User: The target is a phospholipid transport system transporter-binding protein from Marinobacter: MKASVTEEGNRLILGGVVTADNALALRQQGERWLSSRTRGDRLSVDLSAVESASSVLLSLLLCWLREARRMNLTLAVKGASGQLLELSRLNGVSHWLTGPA

The starting design is an 81-residue minibinder: GLSEKEKVEKVLKELGLNVEDFFEYAYDEKKGTYDKDKIKKFFKKLAKKFNMDEEDAVFLFAAAYAYSSKALNIFKVMMLN

The two are predicted to dock like this:
């Protein structure tokens, strides 16, 4: 199964299926993208082309969100499916995807 | 070469464990959560064996066992404050 990450300036577009075999490379690509961004920029990860929700996708997003916070960058998640949002709620991390309560 | 998932499975196998054995070993029933020291020891071993940092090792484990809420809970313990 394949996944893709596309960098369009301040927008990171994730597509396909995130699996155990591709997740680390995707995480590292997103972290390199974050490290090349400017403080104060409004950044987004667009999930509209993602084909399935999973805890590996959730873990990937949490890593990117954590790294953005460490770098003092603002990163928003766009296009999260209802299934992914429910998974995040069940695991007590939904505030990471939707912002602070 | 080994897939990322196979790297995790190799370290578990070298310890004589399957992943459910590891979850049972790492869980502290008195505290109702995972014992950070026990799981850190595993991730240090995984990281050293495959020349990655410990955070990469934790993430790799969570990805390899993505079907398990226990793996996500371990990820939360190790990676989120």
């Amino acid at each position: 199964m394949k996944a893709s990450v596309t960098e369009e300036g301040n927008r990171l577009i994730l597509g396909g299926v995130v699996t155990a075999d591709n997740a680390l490379a995707l995480r590292q690509q997103g972290e390199r993208w974050l490290s090349s961004r400017t403080r104060g920029d409004r950044l987004s990860v667009d999930l509209s082309a993602v084909e399935s929700a999973s805890s590996v996708l959730l873990s990937l997003l949490l890593c990117w969100l954590r790294e953005a916070r460490r770098m003092n960058l603002t990163l928003a998640v766009k296009g999260a499916s209802g299934q992914l949002l429910e998974l995040s709620r069940l695991n007590g991390v939904s505030h990471w995807l939707t912002g602070p309560a | 070469g080994l897939s990322e998932k196979e790297k995790v499975e190799k370290v578990l196998k070298e310890l004589g464990l399957n992943v459910e054995d590891f979850f049972e070993y790492a869980y502290d029933e008195k505290k109702g959560t995972y014992d950070k020291d026990k799981i850190k020891k595993f991730f240090k071993k995984l990281a050293k064996k495959f020349n990655m940092d410990e955070e990469d090792a934790v993430f790799l484990f969570a990805a390899a066992y993505a079907y398990s809420s226990k793996a996500l809970n371990i990820f939360k313990v190790m990676m989120l404050n």

Where do they meet?

Expert: Mainly along the binder's fourth and fifth helices. Binder Phe59 lies against target Ala23, Leu24, Arg27, Ser59, Leu60 and Cys63, while binder Phe75, Met79 and Leu80 cover a neighboring patch including target Leu62, Arg66 and Trp96. Binder Glu55 forms salt bridges with target Arg66 and Arg70, as binder Asp56 does with target Arg27. All structures and outcomes here are computed, not measured.

User: Each round modifies the parent sequence, the best design so far. What does F75Y/M79Y do?

Expert: Predicted affinity is far lower. Binder Phe75 touches target Ser59, Leu62 and Cys63, whereas Tyr75 keeps only Cys63. Binder Tyr79 retains methionine's packing and backbone hydrogen bond with target Arg66. The added hydroxyl at 75 may fit poorly, but either replacement could be responsible.

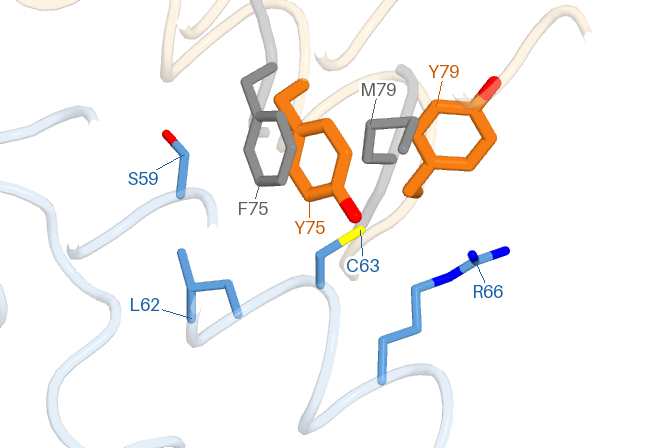
F75Y/M79Y, with old side chains gray, new ones orange, and target Ser59, Leu62, Cys63 and Arg66 blue. These views use one predicted model apiece and draw its polar contacts as dashes; the discussion ignores those that don't recur across predictions.

User: How about E55Q/M79D?

Expert: It ranks far worse. The binder cannot be placed reliably, so its new contacts are unknown. Removing the charge that pairs with target Arg66 and Arg70 could hurt, as could exchanging methionine's packing surface for a short carboxylate.

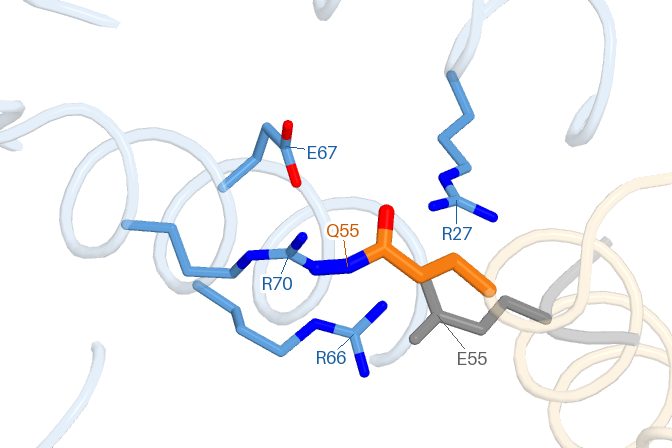
E55Q beside target Arg27, Arg66, Glu67 and Arg70.

User: And E4K/E55Q/A63V/Y67F?

Expert: This is predicted to bind worse. Binder Gln55 trades the salt bridges for hydrogen bonds to target Glu31, Arg66 and Arg70. Binder Lys4 gains a hydrogen bond to target Ala20's backbone, binder Val63 stays against that alanine, and binder Phe67 loses tyrosine's faint contact with target Ser55. Lost charge pairing is a plausible cause, though not isolated here.

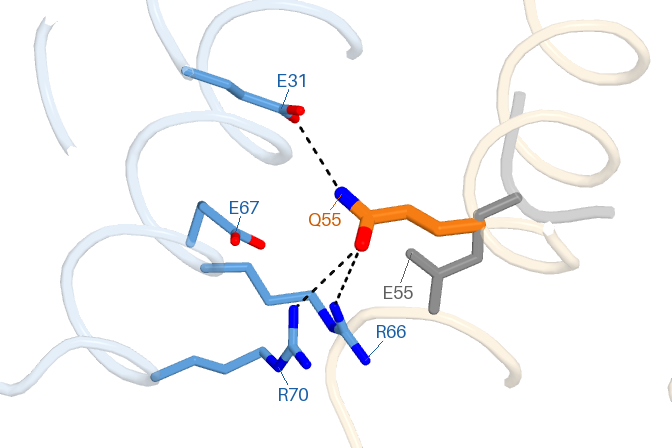
E55Q with target Glu31, Arg66, Glu67 and Arg70.

User: What happens with K5Q?

Expert: Predicted affinity is essentially unchanged, and the parent sequence stays. Neither side chain at this first-helix position contacts the target consistently.

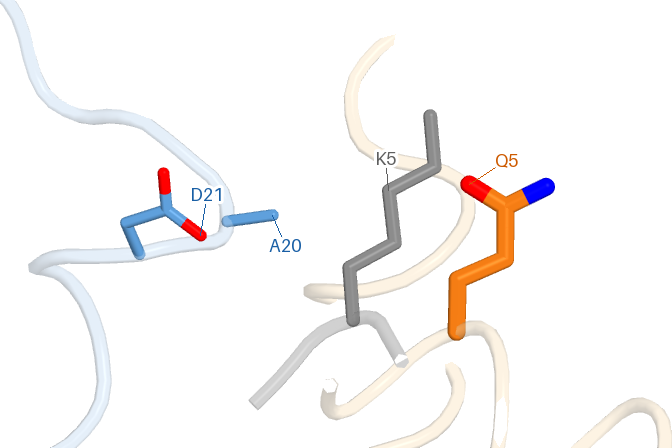
K5Q with target Ala20 and Asp21.

User: What about F50Y/A66S?

Expert: It outperforms the start in silico and becomes the parent sequence. Binder residue 50, in the third helix, has no lasting target contact in either form. Binder Ser66, in a loop, keeps alanine's backbone hydrogen bond to target Ser55 and its packing against target Val56. The contacts do not explain the gain.

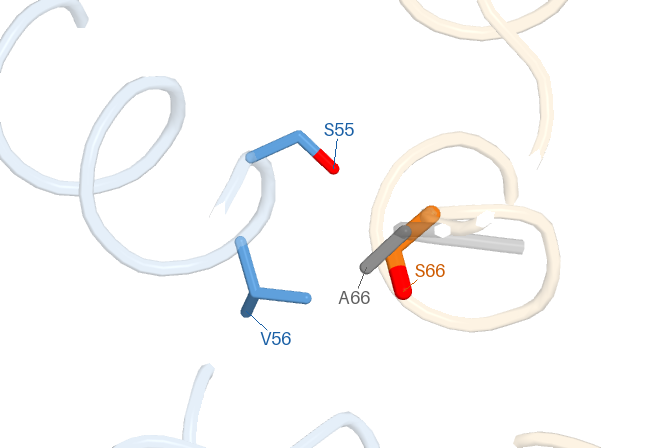
A66S beside target Ser55 and Val56.

User: How does M79W fare?

Expert: It is computed to be strongly unfavorable. Binder Trp79 keeps methionine's interactions with target Arg66 and reaches target Cys63, but binder Leu80 loses target Leu62. The bulky ring may be hard to accommodate.

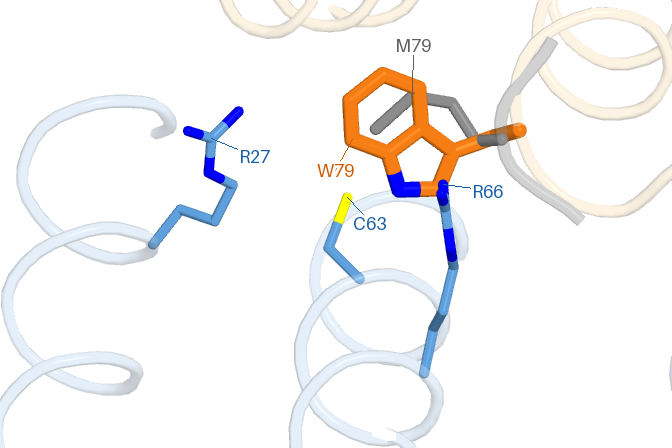
M79W with target Arg27, Cys63 and Arg66.

User: And E4F/S66A/F75L/M79K?

Expert: It ranks far worse, with no trustworthy model of the complex. Shrinking binder Phe75 could weaken its packing, and binder Lys79 would put a positive charge near target Arg66, but the individual effects cannot be separated.

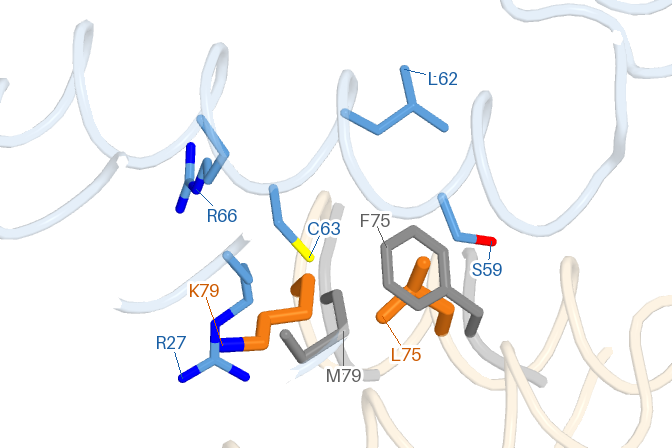
F75L/M79K with target Arg27, Ser59, Leu62, Cys63 and Arg66.

User: What does D56S do?

Expert: Predicted affinity is higher, so Ser56 joins the parent sequence. Binder Asp56 rests against target Leu24, pairs with Arg27 and hydrogen-bonds to Gln28. Serine makes just a hydrogen bond to target Arg27. A small neutral group may cost less to desolvate beside a leucine, although the contacts alone would not suggest a gain.

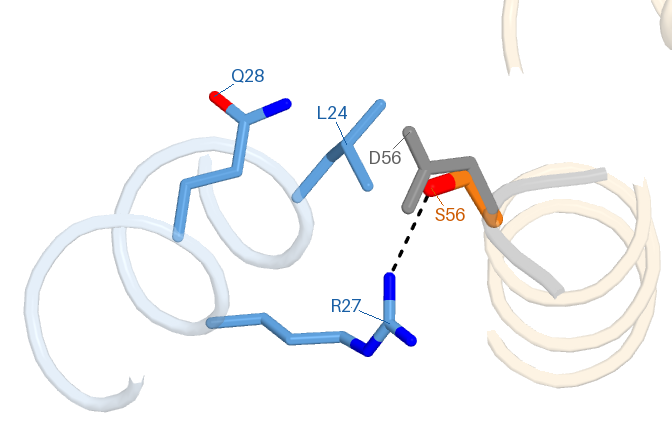
D56S beside target Leu24, Arg27 and Gln28.

User: What about A64G?

Expert: It is predicted to bind far worse. Both residues only graze target Ala20, so contacts offer no explanation. Glycine's flexibility may destabilize the binder's fourth helix, which carries Glu55 and Phe59.

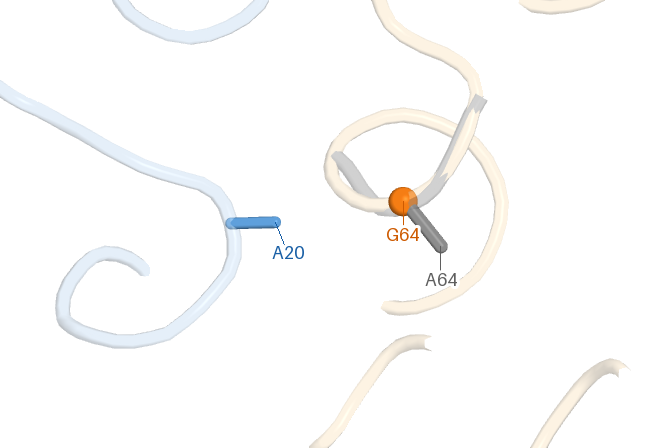
A64G near target Ala20.

User: How does S3G/E4Y/E55A/K76D compare?

Expert: It underperforms badly in silico, and its placement is uncertain. In the parent sequence, Ser3 and Glu4 lie by target Asp21, Glu55 supplies salt bridges, and Lys76 meets target Asn91 and Val93. Disturbing several of these together may be too much.

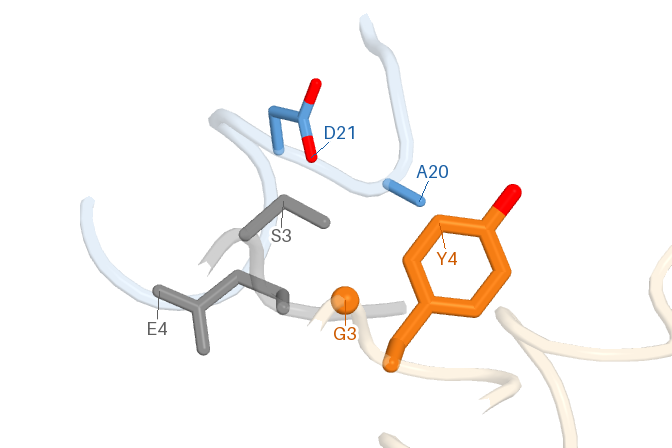
S3G/E4Y with target Ala20 and Asp21.

User: And E4H?

Expert: Predicted affinity is much lower. Binder Glu4 sits against target Ala20 and Asp21, with a backbone hydrogen bond to the latter. Histidine merely brushes those residues and target Leu24. Whether that loosening causes the drop is unclear.

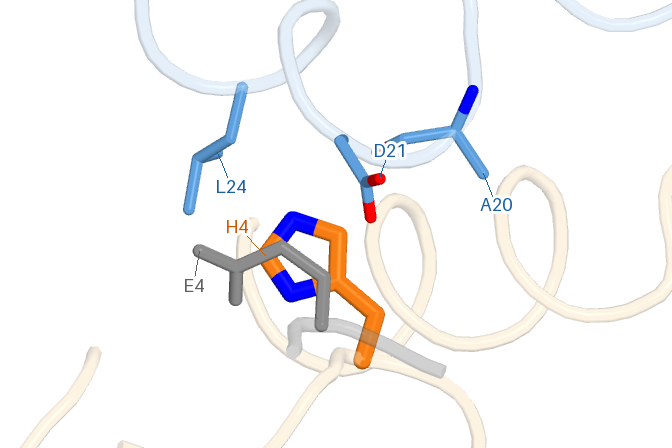
E4H near target Ala20, Asp21 and Leu24.

User: What does M79W do now that the parent sequence has Ser56?

Expert: It again ranks far worse. Binder Trp79 holds on to target Arg66 and adds target Arg27 and Cys63. Extra contact need not mean a better fit, and both rounds suggest that slender, flexible methionine suits this space better.

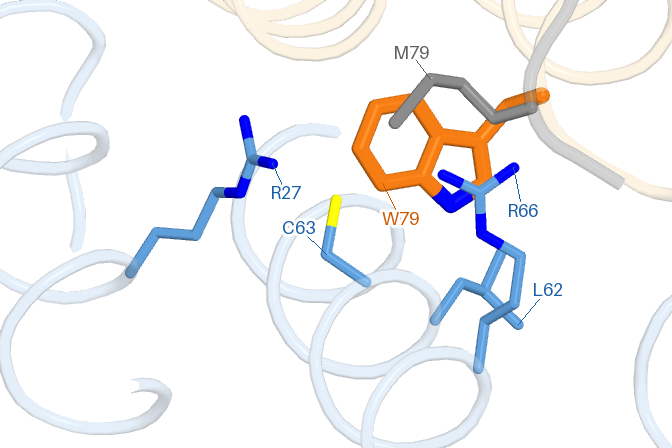
M79W with target Arg27, Leu62, Cys63 and Arg66.

User: How about E4M?

Expert: It ranks about the same and is not kept. Binder Met4 gives up glutamate's target contacts, while binder Leu60 gains target Leu24 and binder Ser66 loses target Val56. The Glu4 contacts thus seem dispensable, so their loss alone does not explain the histidine result.

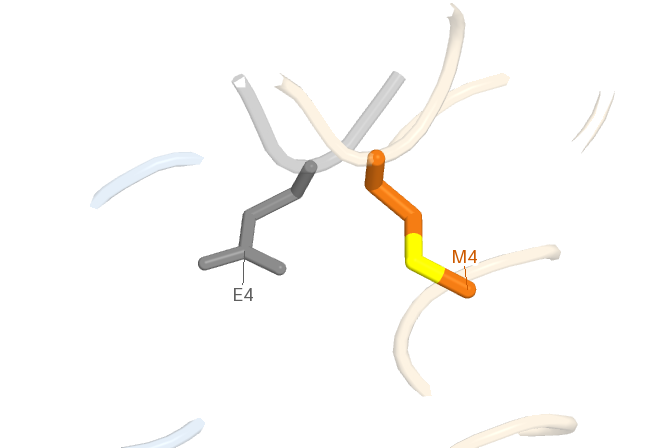
E4M, with the old binder laid onto the new pose and no target residue close enough to draw.

User: And S66N?

Expert: It is computed to be neutral, so serine stays. Binder Asn66 hydrogen-bonds to the backbone of target Ser55 and Val56 and still leans on Val56. Serine already engages both residues, perhaps leaving little to gain.

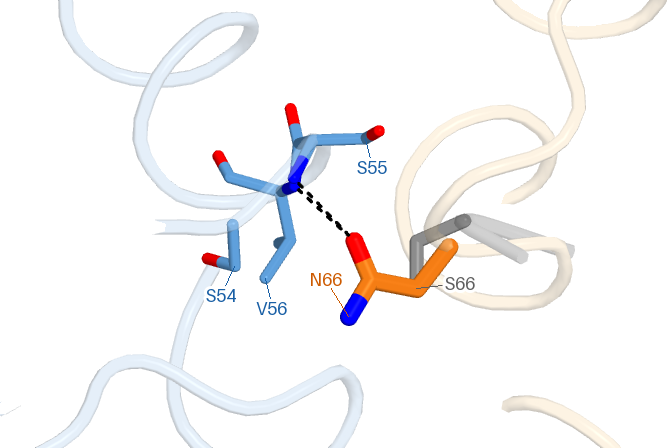
S66N beside target Ser54, Ser55 and Val56.

User: What does E55Q do alone?

Expert: It is predicted to bind far worse. The salt bridges to target Arg66 and Arg70 vanish, and binder Gln55 only skims target Arg66 and Glu67. Because glutamine is nearly glutamate's size, the negative charge is probably what matters.

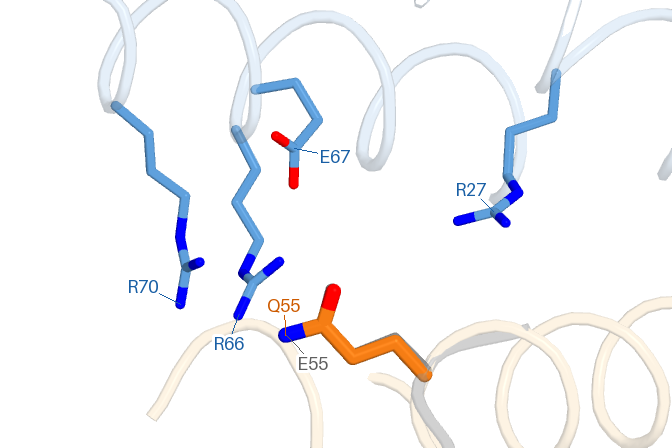
E55Q with target Arg27, Arg66, Glu67 and Arg70.

User: And E55R?

Expert: It underperforms by a wide margin in silico. Binder Arg55 gains a salt bridge to target Glu67 and a backbone hydrogen bond to target Arg27, but loses the original bridges and sits near positively charged target Arg66. Complementing the arginines appears more valuable than complementing the glutamate.

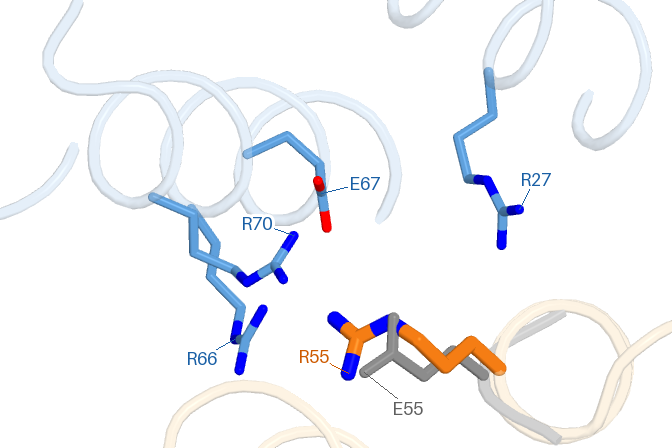
E55R with target Arg27, Arg66, Glu67 and Arg70.

User: What about E4F/Y67E/K76I/L80I?

Expert: It ranks better and becomes the parent sequence. Binder Ile76 exchanges lysine's hydrogen bond to the backbone of target Asn91 for packing against that residue, and keeps target Val93. Binder Ile80 retains target Leu62 and Trp96 and adds Arg66. Binder Phe4 and Glu67 make no persistent target contact. As with E4M, binder Leu60 gains target Leu24 and binder Ser66 loses target Val56. The isoleucines plausibly suit this largely nonpolar patch, but no single replacement can be credited.

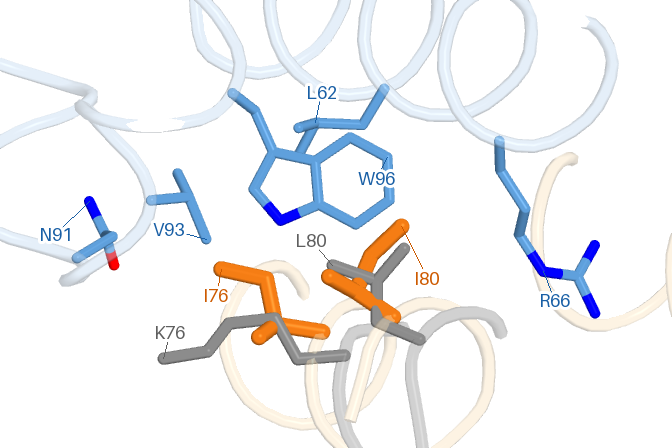
K76I/L80I with target Leu62, Arg66, Asn91, Val93 and Trp96.

User: Which design is best overall?

Expert: The one carrying E4F/F50Y/D56S/A66S/Y67E/K76I/L80I, which ranks far better than the start and has a confidently modeled interface: GLSFKEKVEKVLKELGLNVEDFFEYAYDEKKGTYDKDKIKKFFKKLAKKYNMDEESAVFLFAAAYSESSKALNIFIVMMIN

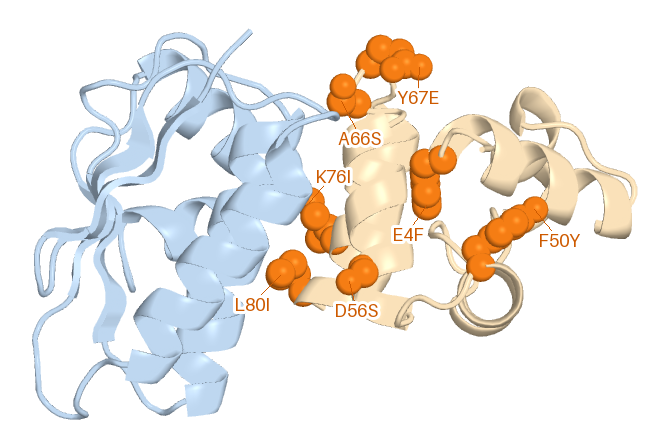
The final complex, with the target pale blue, the binder pale orange and side chains that differ from the start as orange spheres.

User: What does this target want from a binder?

Expert: The predictions favor a hydrophobic face with an acidic anchor. The anchor is binder Glu55, paired with target Arg66 and Arg70. Binder Phe59 and Phe75 supply aromatic packing around target Ser59 and Cys63, though Phe59 is never varied and Phe75 never alone. Flexible Met79 on the binder suits target Arg66, and binder Ile76 and Ile80, favored as part of a group, cover target Val93, Leu62 and Trp96. Facing target Arg27, small polar serine is preferred over aspartate at binder position 56, while binder position 66 accepts serine or asparagine beside target Ser55.

On the binder, the predictions argue against neutralizing or reversing the charge at 55, tryptophan at 79, glycine at helical position 64, and histidine at 4, even though that position tolerates methionine.